# A nanobody interface with CheD

The target is the probable chemoreceptor glutamine deamidase CheD from Paracoccaceae.

Target sequence: MAPRRGWPEGLSTQTIAVIRGEFHVSDDPEIVLSTVLGSCVSVCLYDLDRRIGGMNHYLLADASEGEAASLKYGANAMELLINNLLKRGATRARLQAKVFGGSRMNGRFADIGPRNAEFALRYLAAEDFPVVARDLGGAEARRVNFHPATGKARVVHVGGTVEPAIAAPPPPRPSTRPAASAGVTLF

Starting nanobody, numbered sequentially along the chain rather than by an antibody scheme: QVQLQESGGGLVQPGGSLRLSCAASGFTFLDAGMGWFRQAPGKEREFVAASFAIFGRTNYADSVKGRFTISTDNAKNTVYLQMNSLNSGDTAVYYCAAARKPRRGLTSTTDPDYWGQGTQVTVSS

Modelled complex:
């Protein structure tokens, strides 16, 4: 669902969906990044002075793929987000984080959500990025809307219901999210 | 109390292989940088290999790249060094080392917070 009147209040905004395996970085105050999370985790990083931020959406590999492979997938998701922020003028010392998701599923995959959340927290601590807000765990899916230019986030817990906004296709513009994000190899 | 205990050293012929192990106790291995240094007689201790599990990264000294492989078992808090194609230049005491802040790196002898006792590797020529 697109933001109603803007973000912050009173601004007209465009919503860009960030789905599993993607990330997006923006300094455009009219952009809101949106994602829906079950067991997956989203890390939102931002630099308030540069007025830029980004969001990823990741899921570690399940236990059957091995711990080393899971750590590598998670580290890559973080590196892509961080490197793209730095390339666009963010400074490591100013990056702050907000972390969402990691719901516990029933059944044999019950610890995947908590493991995703733990990875995010440990990775961010190892990078010395402060986590200034979090909404992790529990049993419900969440919709997260993040305003990258200000670092503000809004979270709605959904009782297993996914609103159409997360299912909506990405904006029709030639999205630089995947391609521009893949351009991290330009460092 | 943090302790690092190496094992697996010994005598080996040139071209042979050895696998070193280092068991860690007293801290959580995943959040640390773990690595290996070595010291030949009469020389300064030098970096060999490092693993940063949380970052998914490994580093090697140029002299061992392609011959040595560092790996970890996080459940056992153990780091391994598989050494292949050994030559006389590899004869040294090998030390396990740990750094609590992996972002700082683990390539200088001043980077580790903890050291093991060392294990002798001798490559007979």
């Amino acid at each position: 669902m697109a933001p109603r009147r803007g973000w912050p209040e009173g601004l007209s905004t465009q919503t860009i969906a960030v789905i599993r395996g993607e990330f997006h970085v923006s300094d455009d105050p009219e952009i809101v990044l949106s994602t829906v999370l079950g067991s997956c985790v989203s890390v939102c990083l931002y630099d308030l002075d540069r007025r830029i931020g980004g969001m990823n959406h990741y899921l570690l590999a399940d236990a059957s793929e091995g711990e080393a492979a899971s750590l590598k997938y998670g580290a890559n998701a973080m590196e892509l987000l961080i490197n793209n922020l730095l390339k666009r003028g963010a400074t490591r010392a100013r990056l702050q984080a907000k972390v969402f998701g990691g719901s516990r599923m029933n059944g044999r995959f019950a610890d995947i959500g908590p493991r995703n959340a733990e990875f995010a927290l440990r990775y961010l601590a190892a990078e010395d990025f402060p986590v200034v807000a979090r909404d992790l765990g529990g049993a419900e899916a969440r919709r997260v809307n993040f305003h990258p230019a200000t670092g503000k986030a809004r979270v709605v817990h959904v009782g297993g219901t996914v609103e159409p906004a997360i299912a909506a296709p990405p904006p029709p513009r030639p999205s630089t999210r995947p391609a521009a994000s893949a351009g991290v190899t330009l460092f | 109390q943090v302790q690092l205990q190496e094992s697996g050293g010994g005598l080996v012929q040139p071209g042979g292989s050895l696998r070193l192990s280092c068991a860690a106790s007293g801290f959580t291995f995943l959040d640390a940088g773990m690595g290996w240094f070595r010291q030949a007689p009469g020389k300064e201790r030098e970096f060999v290999a490092a693993s940063f599990a949380i970052f998914g990264r490994t580093n090697y000294a140029d002299s061992v790249k392609g011959r040595f492989t560092i790996s970890t078992d996080n459940a056992k808090n153990t780091v391994y060094l598989q050494m292949n194609s050994l030559n006389s230049g590899d004869t040294a005491v090998y030390y396990c080392a740990a750094a609590r802040k992996p972002r700082r790196g683990l390539t200088s002898t001043t980077d580790p917070d903890y050291w093991g006792q060392g294990t002798q590797v001798t490559v007979s020529s």

All structures and outcomes here are predictions from a structural model, plausible but not verified by measurement.

## Contacts made by CDR3 and CDR2

The first mutant is R103S. In the binder's CDR3, Arg103 forms a salt bridge with the target's Glu127 but also lies near the like charge of its Arg92. With this swap, predicted affinity falls, and the starting design stays. The model cannot place the mutant reliably, so the cause is uncertain: serine removes a favorable and an unfavorable charge pairing at once.

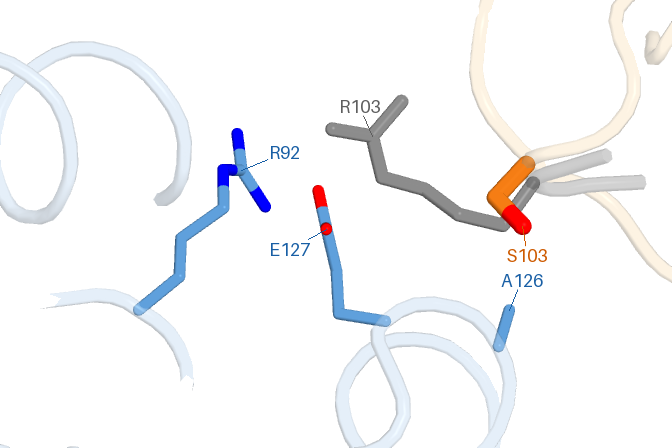
R103S overlaid on the earlier pose, with the old side chain gray, the new one orange, and target Arg92, Ala126 and Glu127 blue. Dashes in these pictures mark polar contacts in a single prediction; the discussion ignores those that don't recur across predictions.

G56W changes a CDR2 glycine that only grazes the target's Ala75. Its predicted affinity is far higher than that of the starting design, and it becomes the best design so far. Trp56 lies against Ala68, Leu71 and Lys72 on a target helix. The broad indole ring probably covers nonpolar surface that glycine leaves bare, including the hydrocarbon stem of the lysine.

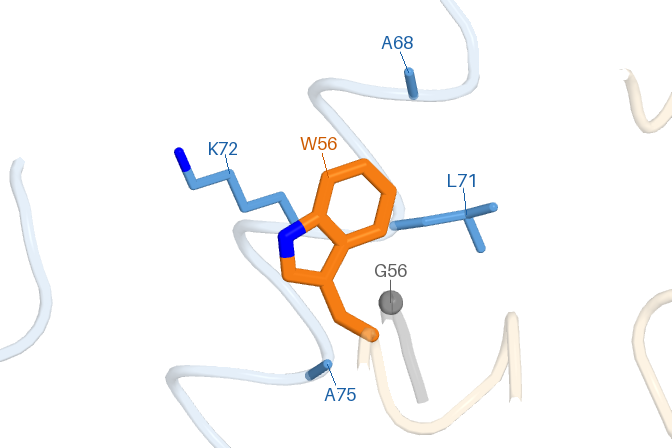
G56W beside target Ala68, Leu71, Lys72 and Ala75.

F52T+F55L alters two CDR2 residues. Phe52 has no consistent target contact, while Phe55 rests on the target's Tyr123, Ala126 and Glu127. The pair seems to diminish predicted affinity greatly and is dropped. No dependable pose emerges, and this mutant cannot show which swap is responsible.

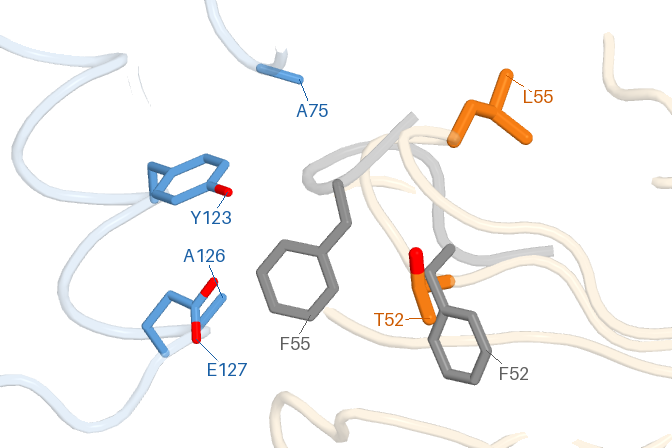
F52T+F55L overlaid on the earlier pose, near target Tyr123, Ala126 and Glu127.

A53L enlarges a CDR2 residue that makes no lasting contact with the target. The mutant is predicted to bind about as tightly as the best design so far, so Ala53 stays. Leu53 does reach the target's Leu71, but binder Leu30 and Trp56 already touch that residue, and further coverage may add little.

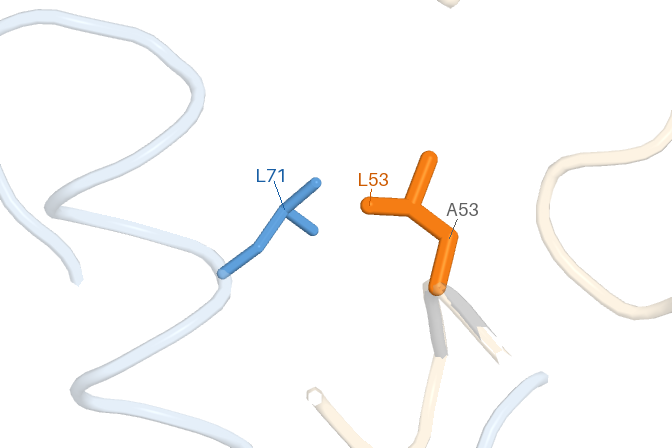
A53L beside target Leu71.

## Contacts made by CDR1 and CDR3

D31T replaces the CDR1 aspartate that forms a salt bridge with the target's Arg122. Judged against the best design so far, it confers much weaker predicted binding and is set aside. The mutant's placement is uncertain, but neutral threonine cannot pair its charge with arginine, which suggests that the bridge is an important anchor.

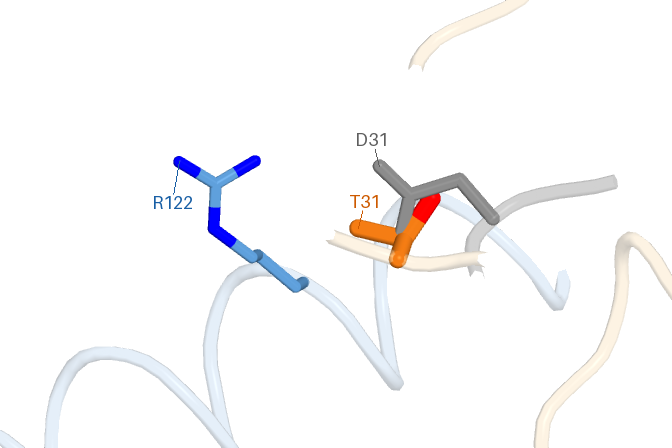
D31T beside target Arg122.

F29I+R103A combines a swap at CDR1 Phe29, which has no steady contact, with removal of the binder arginine near the target's Glu127 and Arg92. The computed result is a gain in affinity, and both swaps are carried forward.

Ile29 also stays clear of the target. Ala103 packs against Glu127 and forms a backbone-to-backbone hydrogen bond with Ala126. Elsewhere, binder Ile54 loses contact with Ala126, and binder Arg57 comes near Arg92. The salt bridge from position 103 is evidently dispensable here. A closer backbone approach may help, but neither swap is tested alone, and the contacts do not explain why serine fares differently.

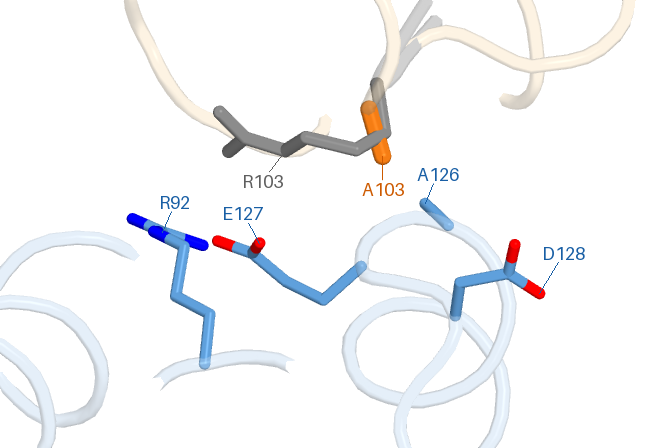
R103A near target Arg92, Ala126, Glu127 and Asp128.

L30D changes the CDR1 leucine that lies against the target's Leu71 and Arg122. Predicted affinity falls sharply with this swap, and Leu30 stays. The model finds no convincing pose. Although aspartate could in principle pair with Arg122, it likely suits the nonpolar Leu71 poorly.

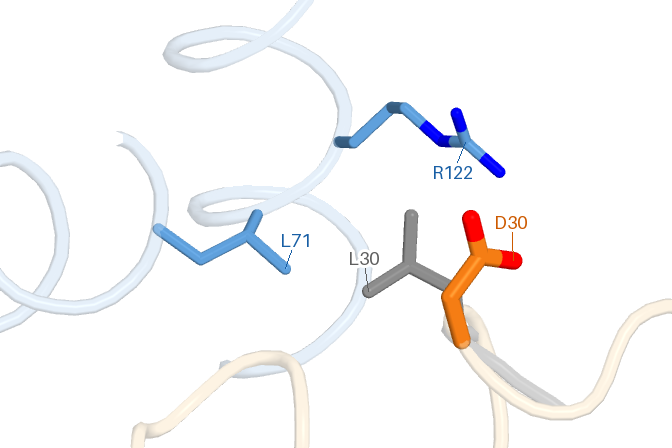
L30D overlaid on the earlier pose, near target Leu71 and Arg122.

L30Y puts an aromatic ring in place of the same leucine, next to the target's Leu71 and Arg122. Predicted affinity is far lower than for the best design so far, and the swap is discarded. Again the pose is unresolved. Taken together, the two substitutions suggest a site that needs both nonpolar character and a side chain of about leucine's size.

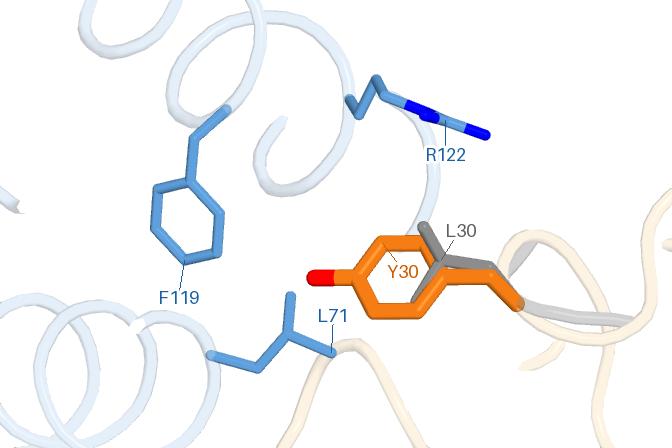
L30Y overlaid on the earlier pose, near target Leu71, Phe119 and Arg122.

## CDR2 across the target helices

F55I replaces the binder ring that rests on the target's Tyr123, Ala126 and Glu127. It seems to diminish predicted affinity and is not kept. Ile55 still touches Tyr123 and Glu127 but misses Ala126, while binder Arg57 trades its salt bridge with Glu79 for one with Glu127. Isoleucine branches close to the backbone and may have the wrong shape to cover the whole patch.

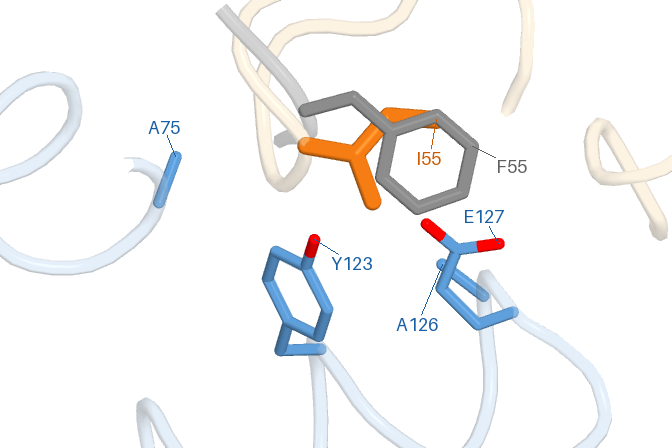
F55I near target Tyr123, Ala126 and Glu127.

W56D exchanges the tryptophan covering the target's Ala68, Leu71 and Lys72 for aspartate. This mutant is predicted to bind far less tightly than the best design so far and is dropped. Its position on the target is unclear, but a short, charged side chain presumably cannot replace the ring's nonpolar packing.

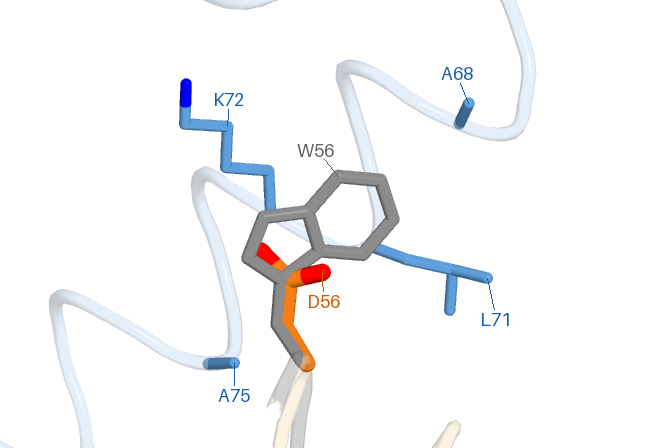
W56D overlaid on the earlier pose, near target Ala68, Leu71 and Lys72.

W56Q+A103I changes that same tryptophan along with binder Ala103, which meets the target's Ala126 and Glu127. Relative to the best design so far, the pair confers greatly reduced predicted binding, and neither swap is retained. There is no trustworthy pose to inspect. Losing the ring is a plausible cause, though a bulkier residue at 103 could also contribute.

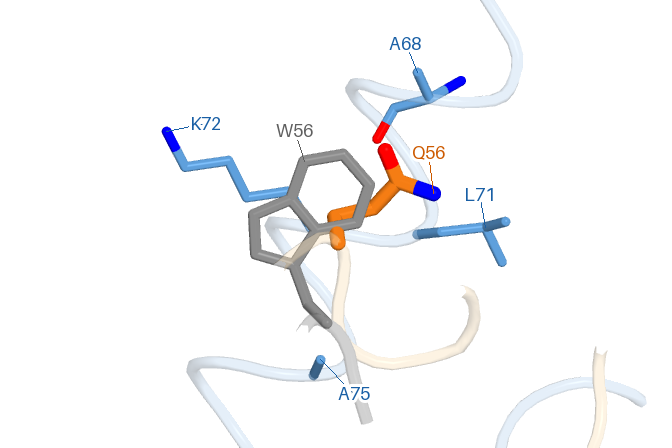
W56Q beside target Ala68, Leu71, Lys72 and Ala75.

R57N removes the binder arginine that forms a salt bridge with the target's Glu79 and sits near its Arg92. The model predicts a large loss in affinity, so Arg57 stays. The mutant cannot be placed with confidence. Asparagine is short and neutral, and the lost attraction to glutamate probably outweighs any relief from repulsion.

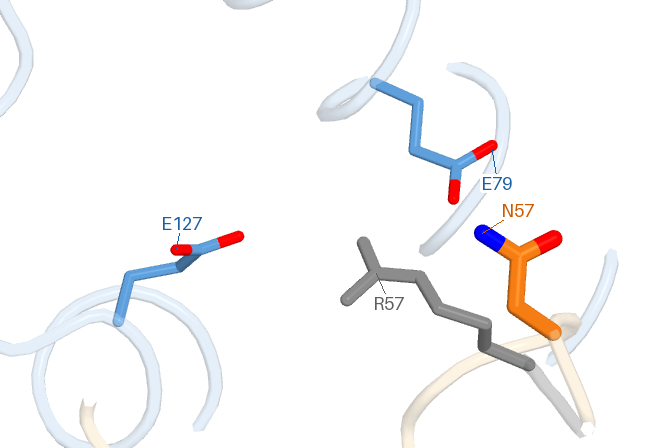
R57N overlaid on the earlier pose, near target Glu79 and Glu127.

T28Q+F55A changes CDR1 Thr28, which just brushes the target's Arg122, and Phe55, which covers its Tyr123, Ala126 and Glu127. With these swaps, predicted affinity falls, and the best design so far stands. Gln28 remains peripheral, while Ala55 only skims Ala75, Tyr123 and Glu127. Binder Arg57 shifts to Glu127, away from Glu79 and Arg92. Reduced packing at 55 is the likelier cause, although the effects are not separated.

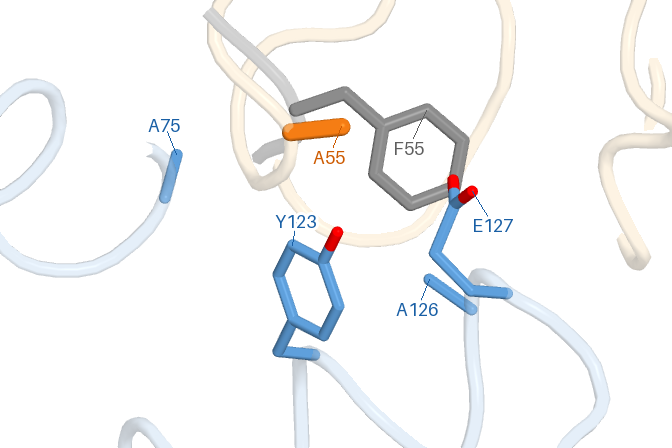
F55A near target Ala75, Tyr123 and Glu127.

W56G restores the original glycine in place of the ring on the target's Ala68, Leu71 and Lys72. Predicted affinity is far lower than for the best design so far, so tryptophan remains. Gly56 makes only glancing contact with Ala75, and binder Arg57 moves away from Arg92. The reversal supports the inference that the ring's packing matters even after the swaps at 29 and 103.

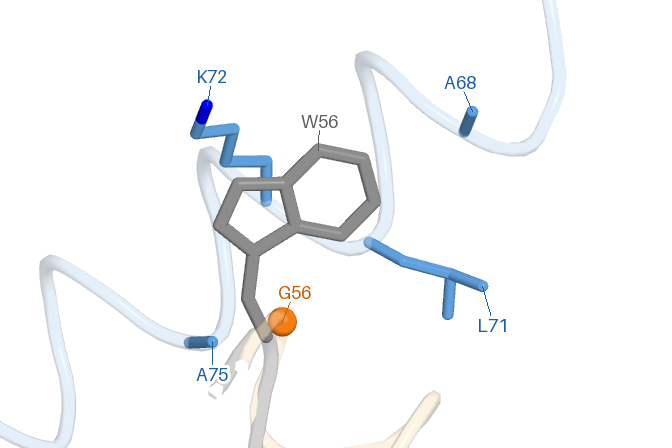
W56G beside target Ala68, Leu71, Lys72 and Ala75.

F55V+W56D replaces both neighboring rings, Phe55 on the target's Tyr123, Ala126 and Glu127, and Trp56 on its Ala68, Leu71 and Lys72. The combination seems to weaken predicted binding greatly and is set aside.

Val55 touches Tyr123 and Glu127 but not Ala126, and Asp56 forms a salt bridge with Lys72. Binder Arg57 gains a bridge to Glu127, Arg104 approaches the target's Arg92, and Ala103 stops packing on Glu127. The new charge pairs apparently cannot make up for the lost nonpolar contact.

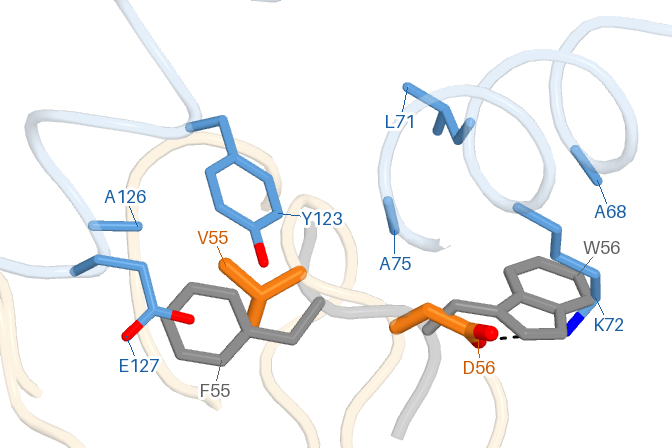
F55V+W56D near target Ala68, Leu71, Lys72, Tyr123 and Glu127.

F55L, now on its own, replaces the phenylalanine on the target's Tyr123, Ala126 and Glu127. The mutant is predicted to bind more tightly than the best design so far and takes its place.

Leu55 keeps all three contacts, including the one with Ala126 that isoleucine, valine and alanine miss. Binder Trp56 now also packs on Ala75, and Arg57 bridges to Glu127 as well as Glu79, although Ala103 loses its packing on Glu127. Leucine may fill the site while letting its neighbors settle closer. This points to F52T as the problem in F52T+F55L, though that mutant also lacks the swaps at 29 and 103.

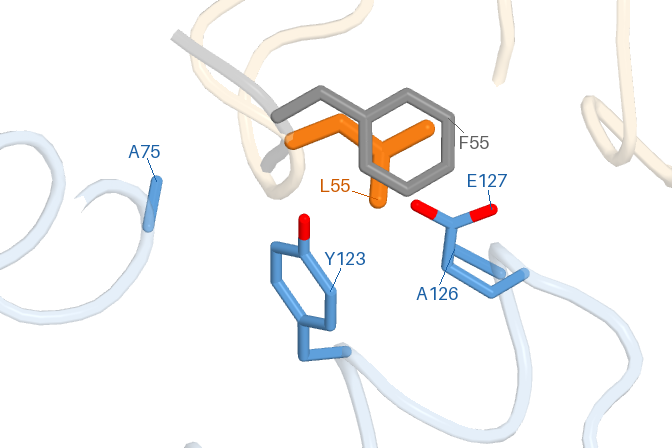
F55L near target Ala75, Tyr123, Ala126 and Glu127.

## The assembled interface

The best design overall carries F29I+F55L+G56W+R103A. Its predicted affinity is far above that of the starting nanobody, and its interface is modelled with moderate confidence.

Final sequence: QVQLQESGGGLVQPGGSLRLSCAASGFTILDAGMGWFRQAPGKEREFVAASFAILWRTNYADSVKGRFTISTDNAKNTVYLQMNSLNSGDTAVYYCAAARKPARGLTSTTDPDYWGQGTQVTVSS

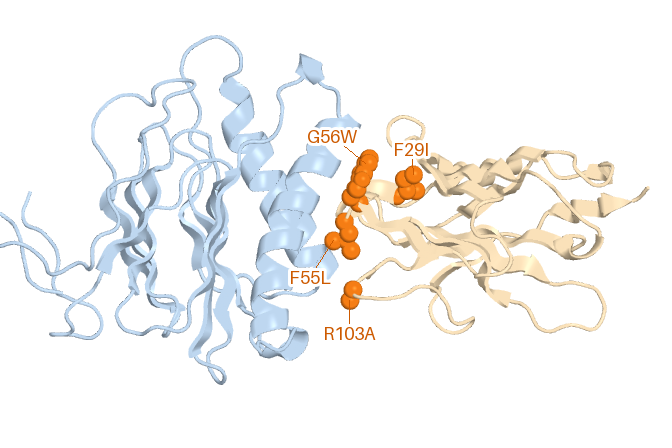
The final complex, with the target pale blue, the binder pale orange and the side chains that differ from the start shown as orange spheres.

On this largely helical face of CheD, the predictions favor nonpolar packing supported by salt bridges. They favor tryptophan at binder position 56, over the target's Ala68, Leu71, Lys72 and Ala75, and leucine at 55, reaching Tyr123, Ala126 and Glu127. Leucine also suits position 30, against Leu71 and Arg122. Binder Ile54, which is never varied, adds packing on Phe119, Arg122 and Tyr123.

The favored charges are aspartate at binder position 31, facing the target's Arg122, and arginine at 57, facing Glu79 and Glu127. Alanine at 103 is supported only in combination with Ile29.

The predictions argue against small or polar residues at 56, short or beta-branched ones at 55, aspartate or tyrosine at 30, and neutral replacements at 31 or 57. An added contact or salt bridge is not in itself expected to improve binding, especially if it comes at the cost of nonpolar packing.